# Designing a minibinder for a Lon N-terminal domain

A surface that mixes greasy patches with charged side chains poses a chemical problem: a binder must cover the hydrocarbon without stranding polar groups away from water. The target here, a Lon N-terminal domain-containing protein from Idiomarinaceae, offered such a surface to a 64-residue helical minibinder.

Target sequence: MQQYQQLQLFPLTSHIMPGGRMKLKVFEPRYTRLVKECLQNNSEFVVAMFNNEHATTSSDYLLPYATTVKIIDFEPRDDGLLGITVEGKSRVRIDEHWSESDKLRFGKIEYLENWPELSLDNAADKLKTRLQEAFETYPELSELLPDLGYEKLDWVCSRWLEILPLDVYTKQELIRCESCLKAKEYLLDLIR

Starting binder: MKKLDLEENLPDVIAFYRELTQAFINNEPLSDEEIEELIEKFAGKSEVFKYIAEEYRKFRALVQ

Modelled complex:
């Protein structure tokens, strides 16, 4: 059942999928406000992707498919800034967005169903093996993750979409899908 | 996406991409000199490193 909400948006050059984690350094007053409001209301915000082909004043500078995140940890820093760790929760589509006077952006959000859990099959075993190789070579890529869900195709595909330098339009076409199957197909062709 | 040869350099490409995006997220964007030093650190020779660096420069310019 779809339900529309207005949530704060945090635009980034990267993206997060449900089950992913990232650390954010909060240095602008508008994002300090975002953190305070989300903690007070026990609410989520949206990590949205920049469209690097459009100016920040354009209605097209944020891409529509995104993920809500929840703040799962925070640490005050000695420089007066706030570090937070967030975890991806729900797939969403941003139907509209606007800025308030402090330039904090809000969006009208349509919730989407998260990708169904699918078991990793033999055809996709290479995606698991190469992901394991990357995480073993650079442990910082997975250091925040509580579990490594290698037996789940949707989990493996989600991690790949988070770490690969795909252009933003490709990422949007894959993450807008109702399952990981298009991402699987794309990743198998890309990762040999 | 453009045809990129990721096979031999995949973990290094991913690590390089993460370094660039994390620096941006932390409001400590890398200079052109720092990007080149980072490419050398990962022993990068392929067009994919150049592609990633150019996309990063676009984002850096956009938010300045």
């Amino acid at each position: 059942m779809q339900q529309y909400q207005q949530l704060q948006l945090f635009p980034l050059t990267s993206h997060i999928m449900p089950g992913g984690r990232m650390k954010l350094k909060v240095f602008e007053p508008r994002y300090t406000r975002l953190v305070k409001e989300c903690l007070q209301n026990n609410s989520e915000f949206v990590v949205a992707m920049f469209n690097n082909e459009h100016a920040t004043t354009s209605s097209d500078y944020l891409l529509p498919y995104a993920t809500t995140v929840k703040i799962i940890d925070f640490e005050p820093r000695d420089d007066g800034l706030l570090g937070i760790t967030v975890e991806g929760k729900s797939r969403v589509r941003i139907d509209e967005h606007w800025s308030e006077s402090d330039k904090l952006r809000f969006g009208k959000i349509e919730y989407l169903e998260n990708w169904p859990e699918l078991s990793l099959d033999n055809a996709a075993d290479k995606l698991k093996t190469r992901l394991q190789e990357a995480f073993e070579t650079y442990p910082e890529l997975s250091e925040l993750l509580p579990d490594l869900g290698y037996e789940k195709l949707d989990w493996v595909c989600s991690r790949w979409l988070e770490i690969l330098p795909l252009d933003v339009y490709t990422k949007q076409e894959l993450i807008r899908c109702e399952s990981c199957l298009k991402a699987k197909e794309y990743l198998l062709d890309l990762i040999r | 996406m453009k045809k990129l040869d990721l096979e031999e350099n995949l973990p290094d490409v991913i690590a390089f991409y993460r370094e660039l995006t994390q620096a941006f997220i932390n409001n400590e964007p890398l200079s052109d000199e720092e990007i080149e030093e980072l490419i050398e650190k990962f022993a990068g020779k392929s067009e994919v490193f150049k592609y990633i660096a150019e996309e990063y420069r676009k984002f850096r310019a956009l938010v300045q």

Every structure and verdict below came from computation, with nothing measured at the bench. A script chose the mutations, making each mutant from the best binder so far, called the parent.

## 1. p.Leu4Trp and p.Tyr17Ile

With p.Leu4Trp and p.Tyr17Ile, the binder was predicted to bind far less readily. Leu4, in its opening loop, had no steady contact. Tyr17, in helix 1, had rested against the target's Ile163, Leu164 and Pro165 and hydrogen-bonded to Lys171. Isoleucine lacks that reach and the hydroxyl, a plausible cause, but the mutant had no reliable pose to inspect. The parent stayed.

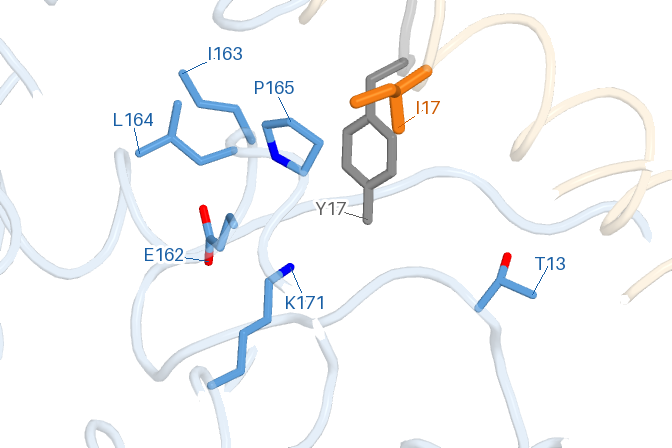
The p.Tyr17Ile site near target Ile163, Pro165 and Lys171, with the old side chain gray, the new one orange and target residues blue. Each close-up shows one of several predicted models, with close polar atoms joined by dashes; the text follows the consensus of the predictions, so the two can differ.

## 2. p.Glu7Gln

In a word, the prediction for p.Glu7Gln was neutral. This loop position kept its backbone hydrogen bond to the target's Arg130, while the new amide bonded to the backbone of Leu190 and Arg192 and lay against Arg192. The extra contacts brought no clear gain, so Glu7 remained.

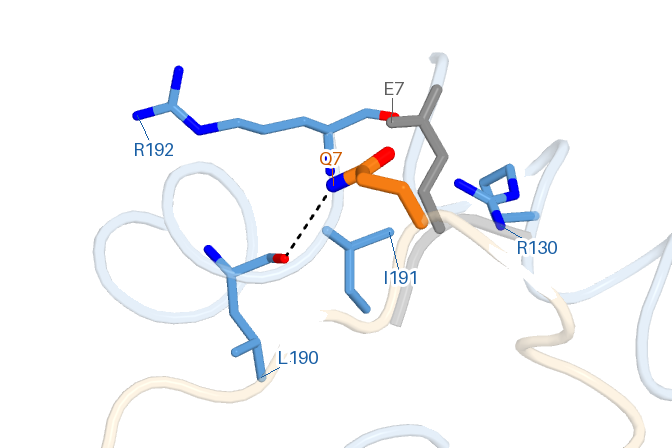
The p.Glu7Gln site with target Arg130, Leu190 and Arg192.

## 3. p.Leu6Val and p.Phe42Leu

The modelled interface with p.Leu6Val and p.Phe42Leu was far worse than the parent's. Loop residue Leu6 had leaned on the target's Leu190, and Phe42, in helix 2, had only grazed its Tyr138. Both side chains shrank, but without a trustworthy pose the cause remained unclear. Neither was kept.

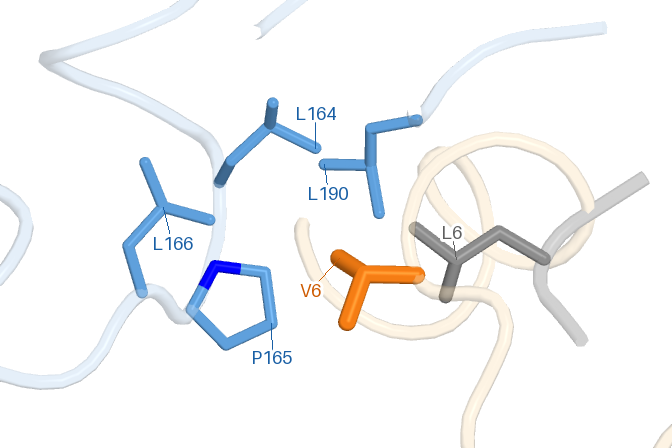
The p.Leu6Val mutant laid onto the parent's pose, near target Leu166 and Leu190.

## 4. p.Tyr17Phe

With p.Tyr17Phe, predicted binding went down. The ring still covered the target's Ile163, Leu164 and Pro165, but the hydrogen bond to Lys171 disappeared. Since only the hydroxyl had been removed, that bond probably mattered in this parent. Tyr17 stayed.

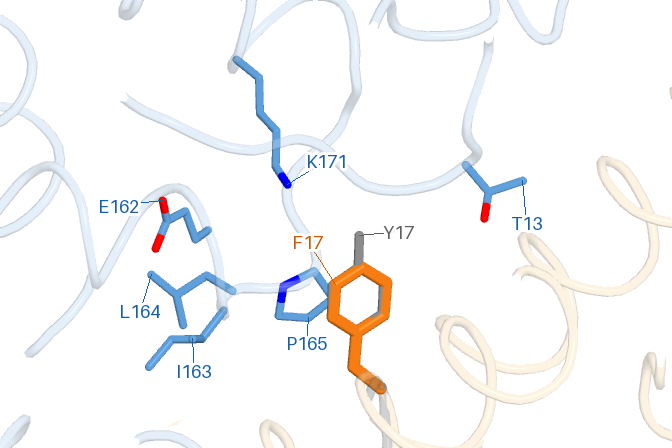
The p.Tyr17Phe site with target Ile163, Leu164, Pro165 and Lys171.

## 5. p.Leu6Lys, p.Leu10Gln and p.Glu55His

The mutant carrying p.Leu6Lys, p.Leu10Gln and p.Glu55His was expected to bind far less tightly. Leu6 had touched the target's Leu190, Leu10 in helix 1 its Arg130 and Trp160, and Glu55 in helix 3 had hydrogen-bonded to its Asn52. Making two greasy contacts polar may have been costly, but no dependable pose emerged. All three were dropped.

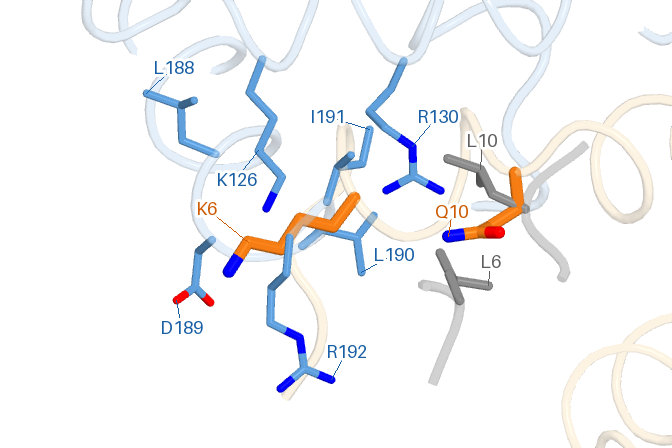
The p.Leu6Lys and p.Leu10Gln sites laid onto the parent's pose, near target Arg130 and Leu190.

## 6. p.Glu7Asn

Given p.Glu7Asn, the binder was predicted to bind more readily. Where glutamate had offered a backbone bond to the target's Arg130, asparagine hydrogen-bonded to Arg130 and to the backbone of Leu190 and Arg192, and nestled against Ile191 and Arg192. Binder Asp5 also gained a salt bridge with Arg192. Glutamine had reached the same backbone without benefit, so the shorter amide presumably fitted better. This became the parent.

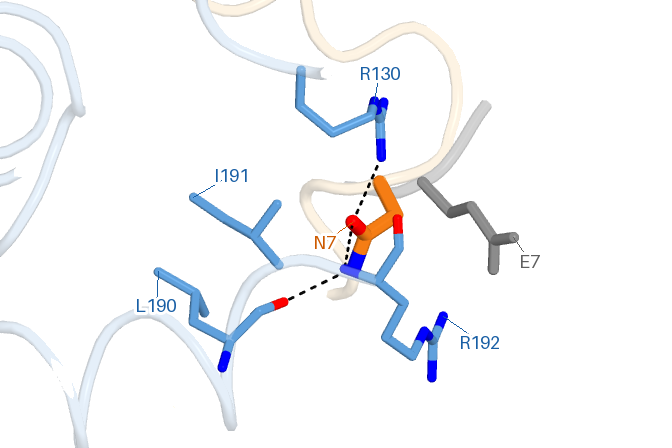
The p.Glu7Asn site with target Arg130, Leu190, Ile191 and Arg192.

## 7. p.Leu62Met

The one-word forecast for p.Leu62Met was better. Near the end of helix 3, leucine had touched the target's Phe50, Ala55 and Thr56. Methionine gave up Ala55 but added Asn51, Asn52 and Tyr61, suggesting that a longer, flexible chain followed this loop more closely. It was carried forward.

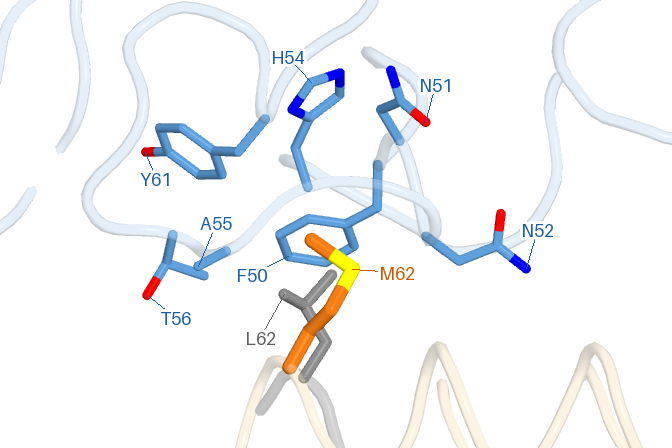
The p.Leu62Met site with target Phe50, Asn51, Asn52, Thr56 and Tyr61.

## 8. p.Tyr17Phe

On this parent, p.Tyr17Phe gave a far worse modelled interface. Again the ring held its place and the bond to the target's Lys171 vanished. Binder Met1 and Glu55 also lost contacts, with target Thr170 and Asn52 respectively, so the effect may have spread beyond the hydroxyl. Tyrosine was retained.

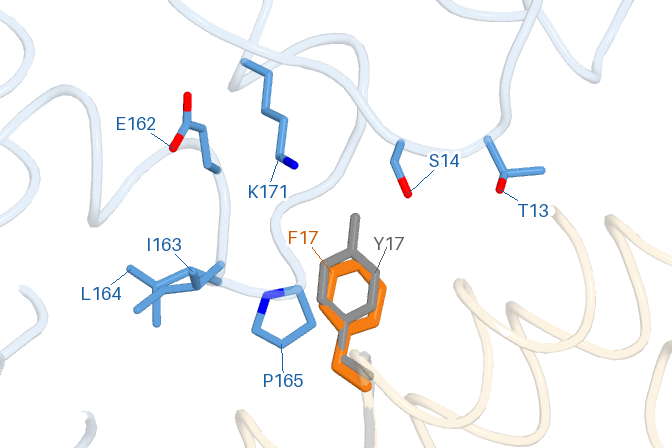
The p.Tyr17Phe site with target Ile163, Pro165 and Lys171.

## 9. p.Ala15Met and p.Arg18Tyr

Predicted binding rose with p.Ala15Met and p.Arg18Tyr, both in helix 1. Alanine had touched only the target's Tyr138, whereas methionine also reached Leu141. Tyrosine kept arginine's contact with Leu141 and let go of Glu140. Fuller hydrophobic cover of Leu141 was a likely explanation, though neither mutation was tested alone. Both joined the parent.

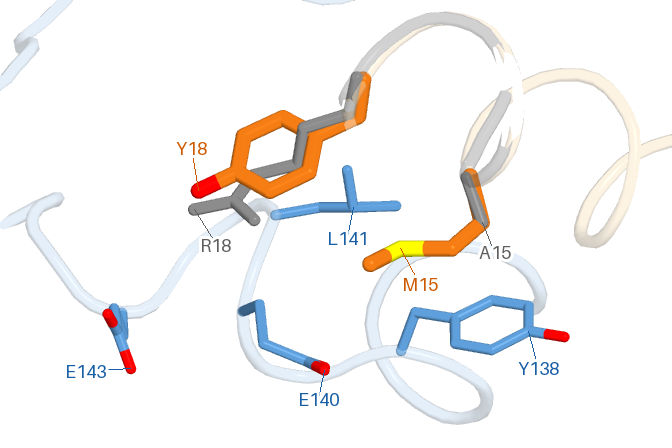
The p.Ala15Met and p.Arg18Tyr sites with target Tyr138, Glu140 and Leu141.

## 10. p.Leu6Ile and p.Leu10Val

The mutant with p.Leu6Ile and p.Leu10Val was computed to bind less tightly. Ile6 lost the target's Leu190 and merely brushed Leu164 and Ile191, while Val10 still met Arg130 and Trp160. Valine is smaller than leucine and less comfortable in a helix, so it may have contributed despite keeping those partners. Both leucines stayed.

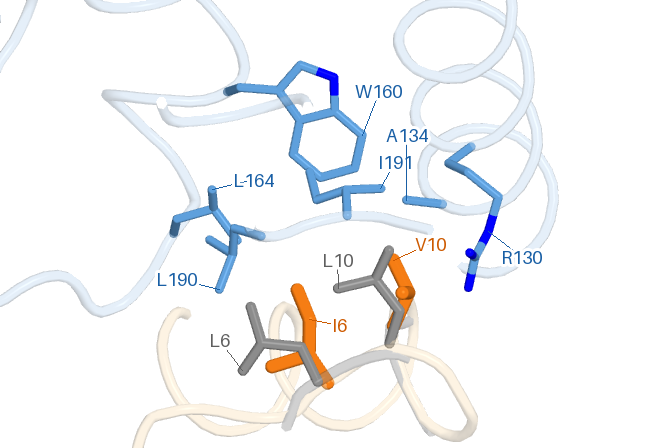
The p.Leu6Ile and p.Leu10Val sites with target Arg130, Trp160 and Leu190.

## 11. p.Met1Lys and p.Lys3Tyr

With p.Met1Lys and p.Lys3Tyr, the binder was predicted to bind much as before. Position 1 lost its contact with the target's Thr170. Position 3 traded a salt bridge with Asp189 for packing against Leu166 and Leu190 and hydrogen bonds to the backbone of Pro165 and Asp167. Gains and losses in this loop may have cancelled, and the parent stood.

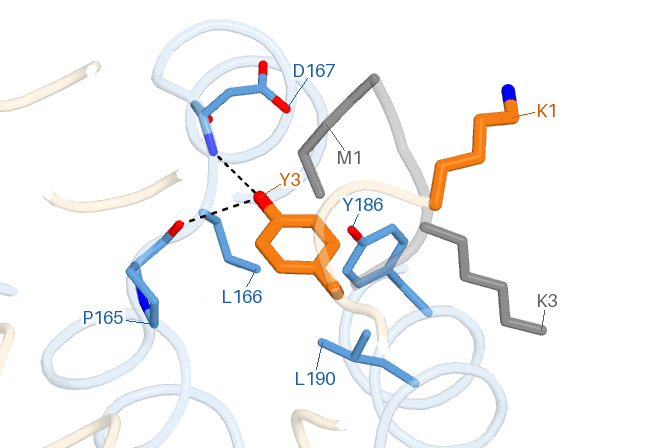
The p.Met1Lys and p.Lys3Tyr sites, with the old binder laid onto the new pose, near target Pro165, Leu166, Asp167 and Leu190.

## 12. p.Lys3Arg, p.Met15Leu and p.Tyr17Val

Summed up, the prediction for p.Lys3Arg, p.Met15Leu and p.Tyr17Val was far worse. Arg3 preserved the salt bridge with the target's Asp189 but sat near its like-charged Arg192. Leu15 kept Tyr138 and exchanged Leu141 for Glu140. Val17 retained only Pro165, losing Ile163, Leu164 and Lys171, which made it the leading suspect without proving the case. None was kept.

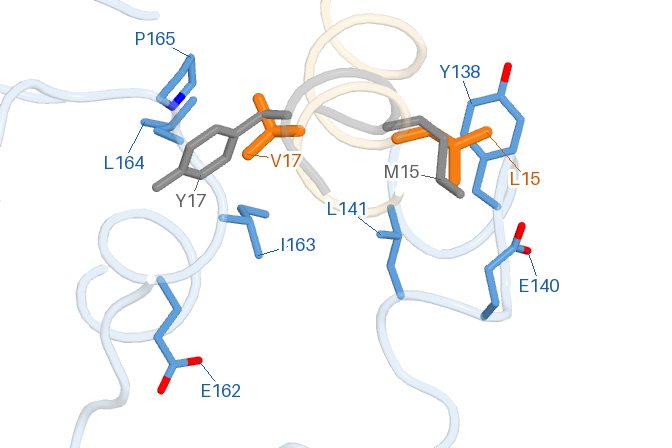
The p.Met15Leu and p.Tyr17Val sites with target Tyr138, Leu141, Ile163 and Pro165.

## 13. p.Thr21Gln, p.Phe24Leu and p.Val63Leu

The modelled interface with p.Thr21Gln, p.Phe24Leu and p.Val63Leu was better than the parent's. In helix 1, Thr21 had hardly reached the target's Thr13 and Ser14; the longer glutamine lay against Thr13 and hydrogen-bonded to it. Leu24 preserved phenylalanine's contact with Thr13. In helix 3, Leu63 reached the target's Phe50, with which valine had lost touch. Added reach may have helped at either site, and all three went forward together.

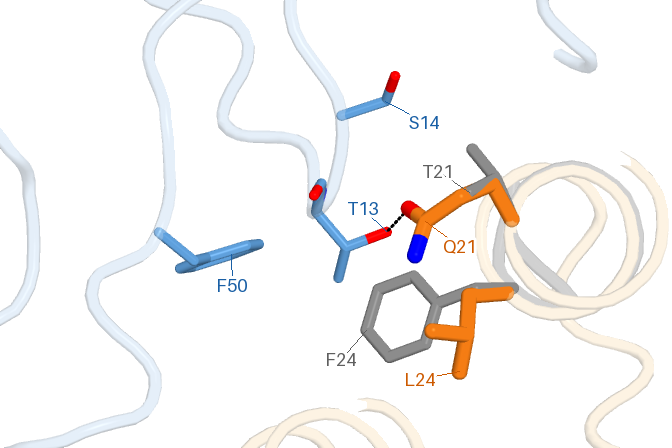
The p.Thr21Gln and p.Phe24Leu sites with target Thr13, Ser14 and Phe50.

## 14. p.Leu6Pro and p.Tyr18Phe

Predicted binding was flat with p.Leu6Pro and p.Tyr18Phe. Proline still met the target's Leu190, and phenylalanine its Leu141. The hydroxyl of binder Tyr18 had no hydrogen-bond partner on the target, which may explain why it seemed dispensable. The parent was unchanged.

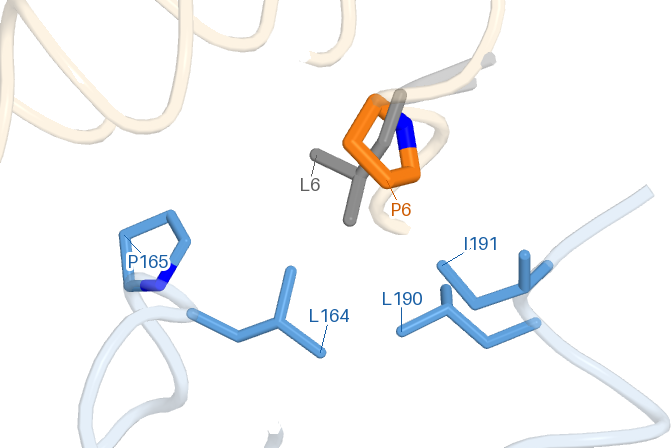
The p.Leu6Pro site with target Leu164, Leu190 and Ile191.

## 15. p.Tyr17Phe and p.Met62Phe

The mutant combining p.Tyr17Phe and p.Met62Phe was expected to bind about as tightly as the parent. Phe17 once more lacked the bond to the target's Lys171. Phe62 kept Phe50 and Tyr61, lost Asn51, and added Asn52, His54 and Thr56. That broader contact may have offset the missing hydroxyl, or this parent may have depended on it less. Neither mutation was adopted.

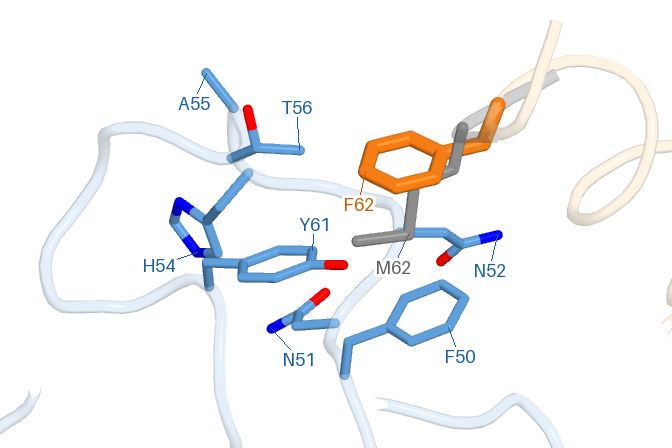
The p.Met62Phe site with target Phe50, Asn52, His54, Thr56 and Tyr61.

## 16. p.Leu6Asp and p.Tyr18His

Carrying p.Leu6Asp and p.Tyr18His, the binder was predicted to bind as before. Histidine maintained a ring against the target's Leu141. Asp6 left Leu190 and only skimmed Arg192, while binder Asp5 and Asn7 lost contacts there. However, binder Leu4 moved onto Leu190 and Lys3 regained its salt bridge with Asp189, so the loop apparently compensated by rearranging. The parent stayed.

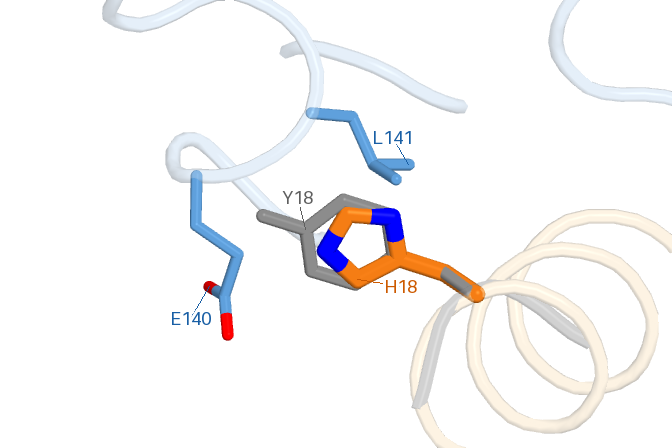
The p.Tyr18His site with target Glu140 and Leu141.

## What this target wants

The best design was mutant 13, carrying p.Glu7Asn, p.Ala15Met, p.Arg18Tyr, p.Thr21Gln, p.Phe24Leu, p.Leu62Met and p.Val63Leu. Its interface was confidently modelled and predicted to be far better than the starting one.

Final binder: MKKLDLNENLPDVIMFYYELQQALINNEPLSDEEIEELIEKFAGKSEVFKYIAEEYRKFRAMLQ

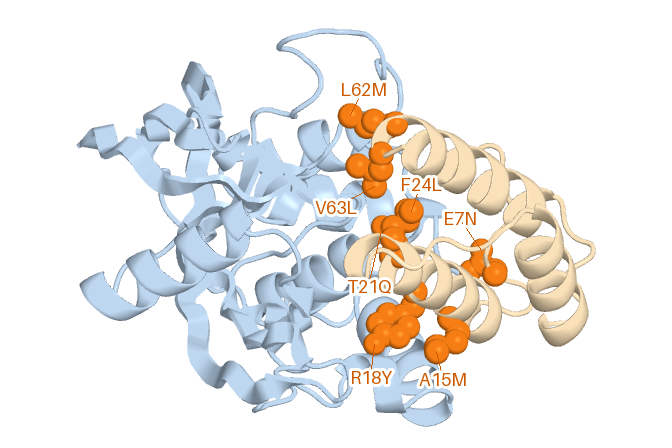
The final complex, with the target pale blue, the binder pale orange and side chains that differ from the start as orange spheres.

The predictions favored a largely hydrophobic face on helix 1, with binder Leu10, Pro11, Ile14 and Met15 covering the target's Trp160, Tyr138 and Leu141, although Pro11 and Ile14 were never varied. A ring at binder position 18 suited target Leu141, with tyrosine, phenylalanine and histidine all apparently acceptable. In helix 3, they favored Met62 against the target's Phe50 and Tyr61, beside the untested binder Phe59 and with Leu63, whose benefit was not isolated.

They also favored well-placed polar groups: the short amide of Asn7 between target Arg130 and the C-terminal backbone, and Tyr17 with its ring on target Ile163 to Pro165 and its hydroxyl at Lys171. Gln21 at target Thr13 fitted this pattern, though it arrived with other mutations.

The predictions argued against small branched residues at binder position 17, and against removing its hydroxyl alone. Replacing Leu10 with a smaller or polar residue also looked risky, though it was always paired with a change at position 6, a site that accepted even proline and aspartate in later mutants.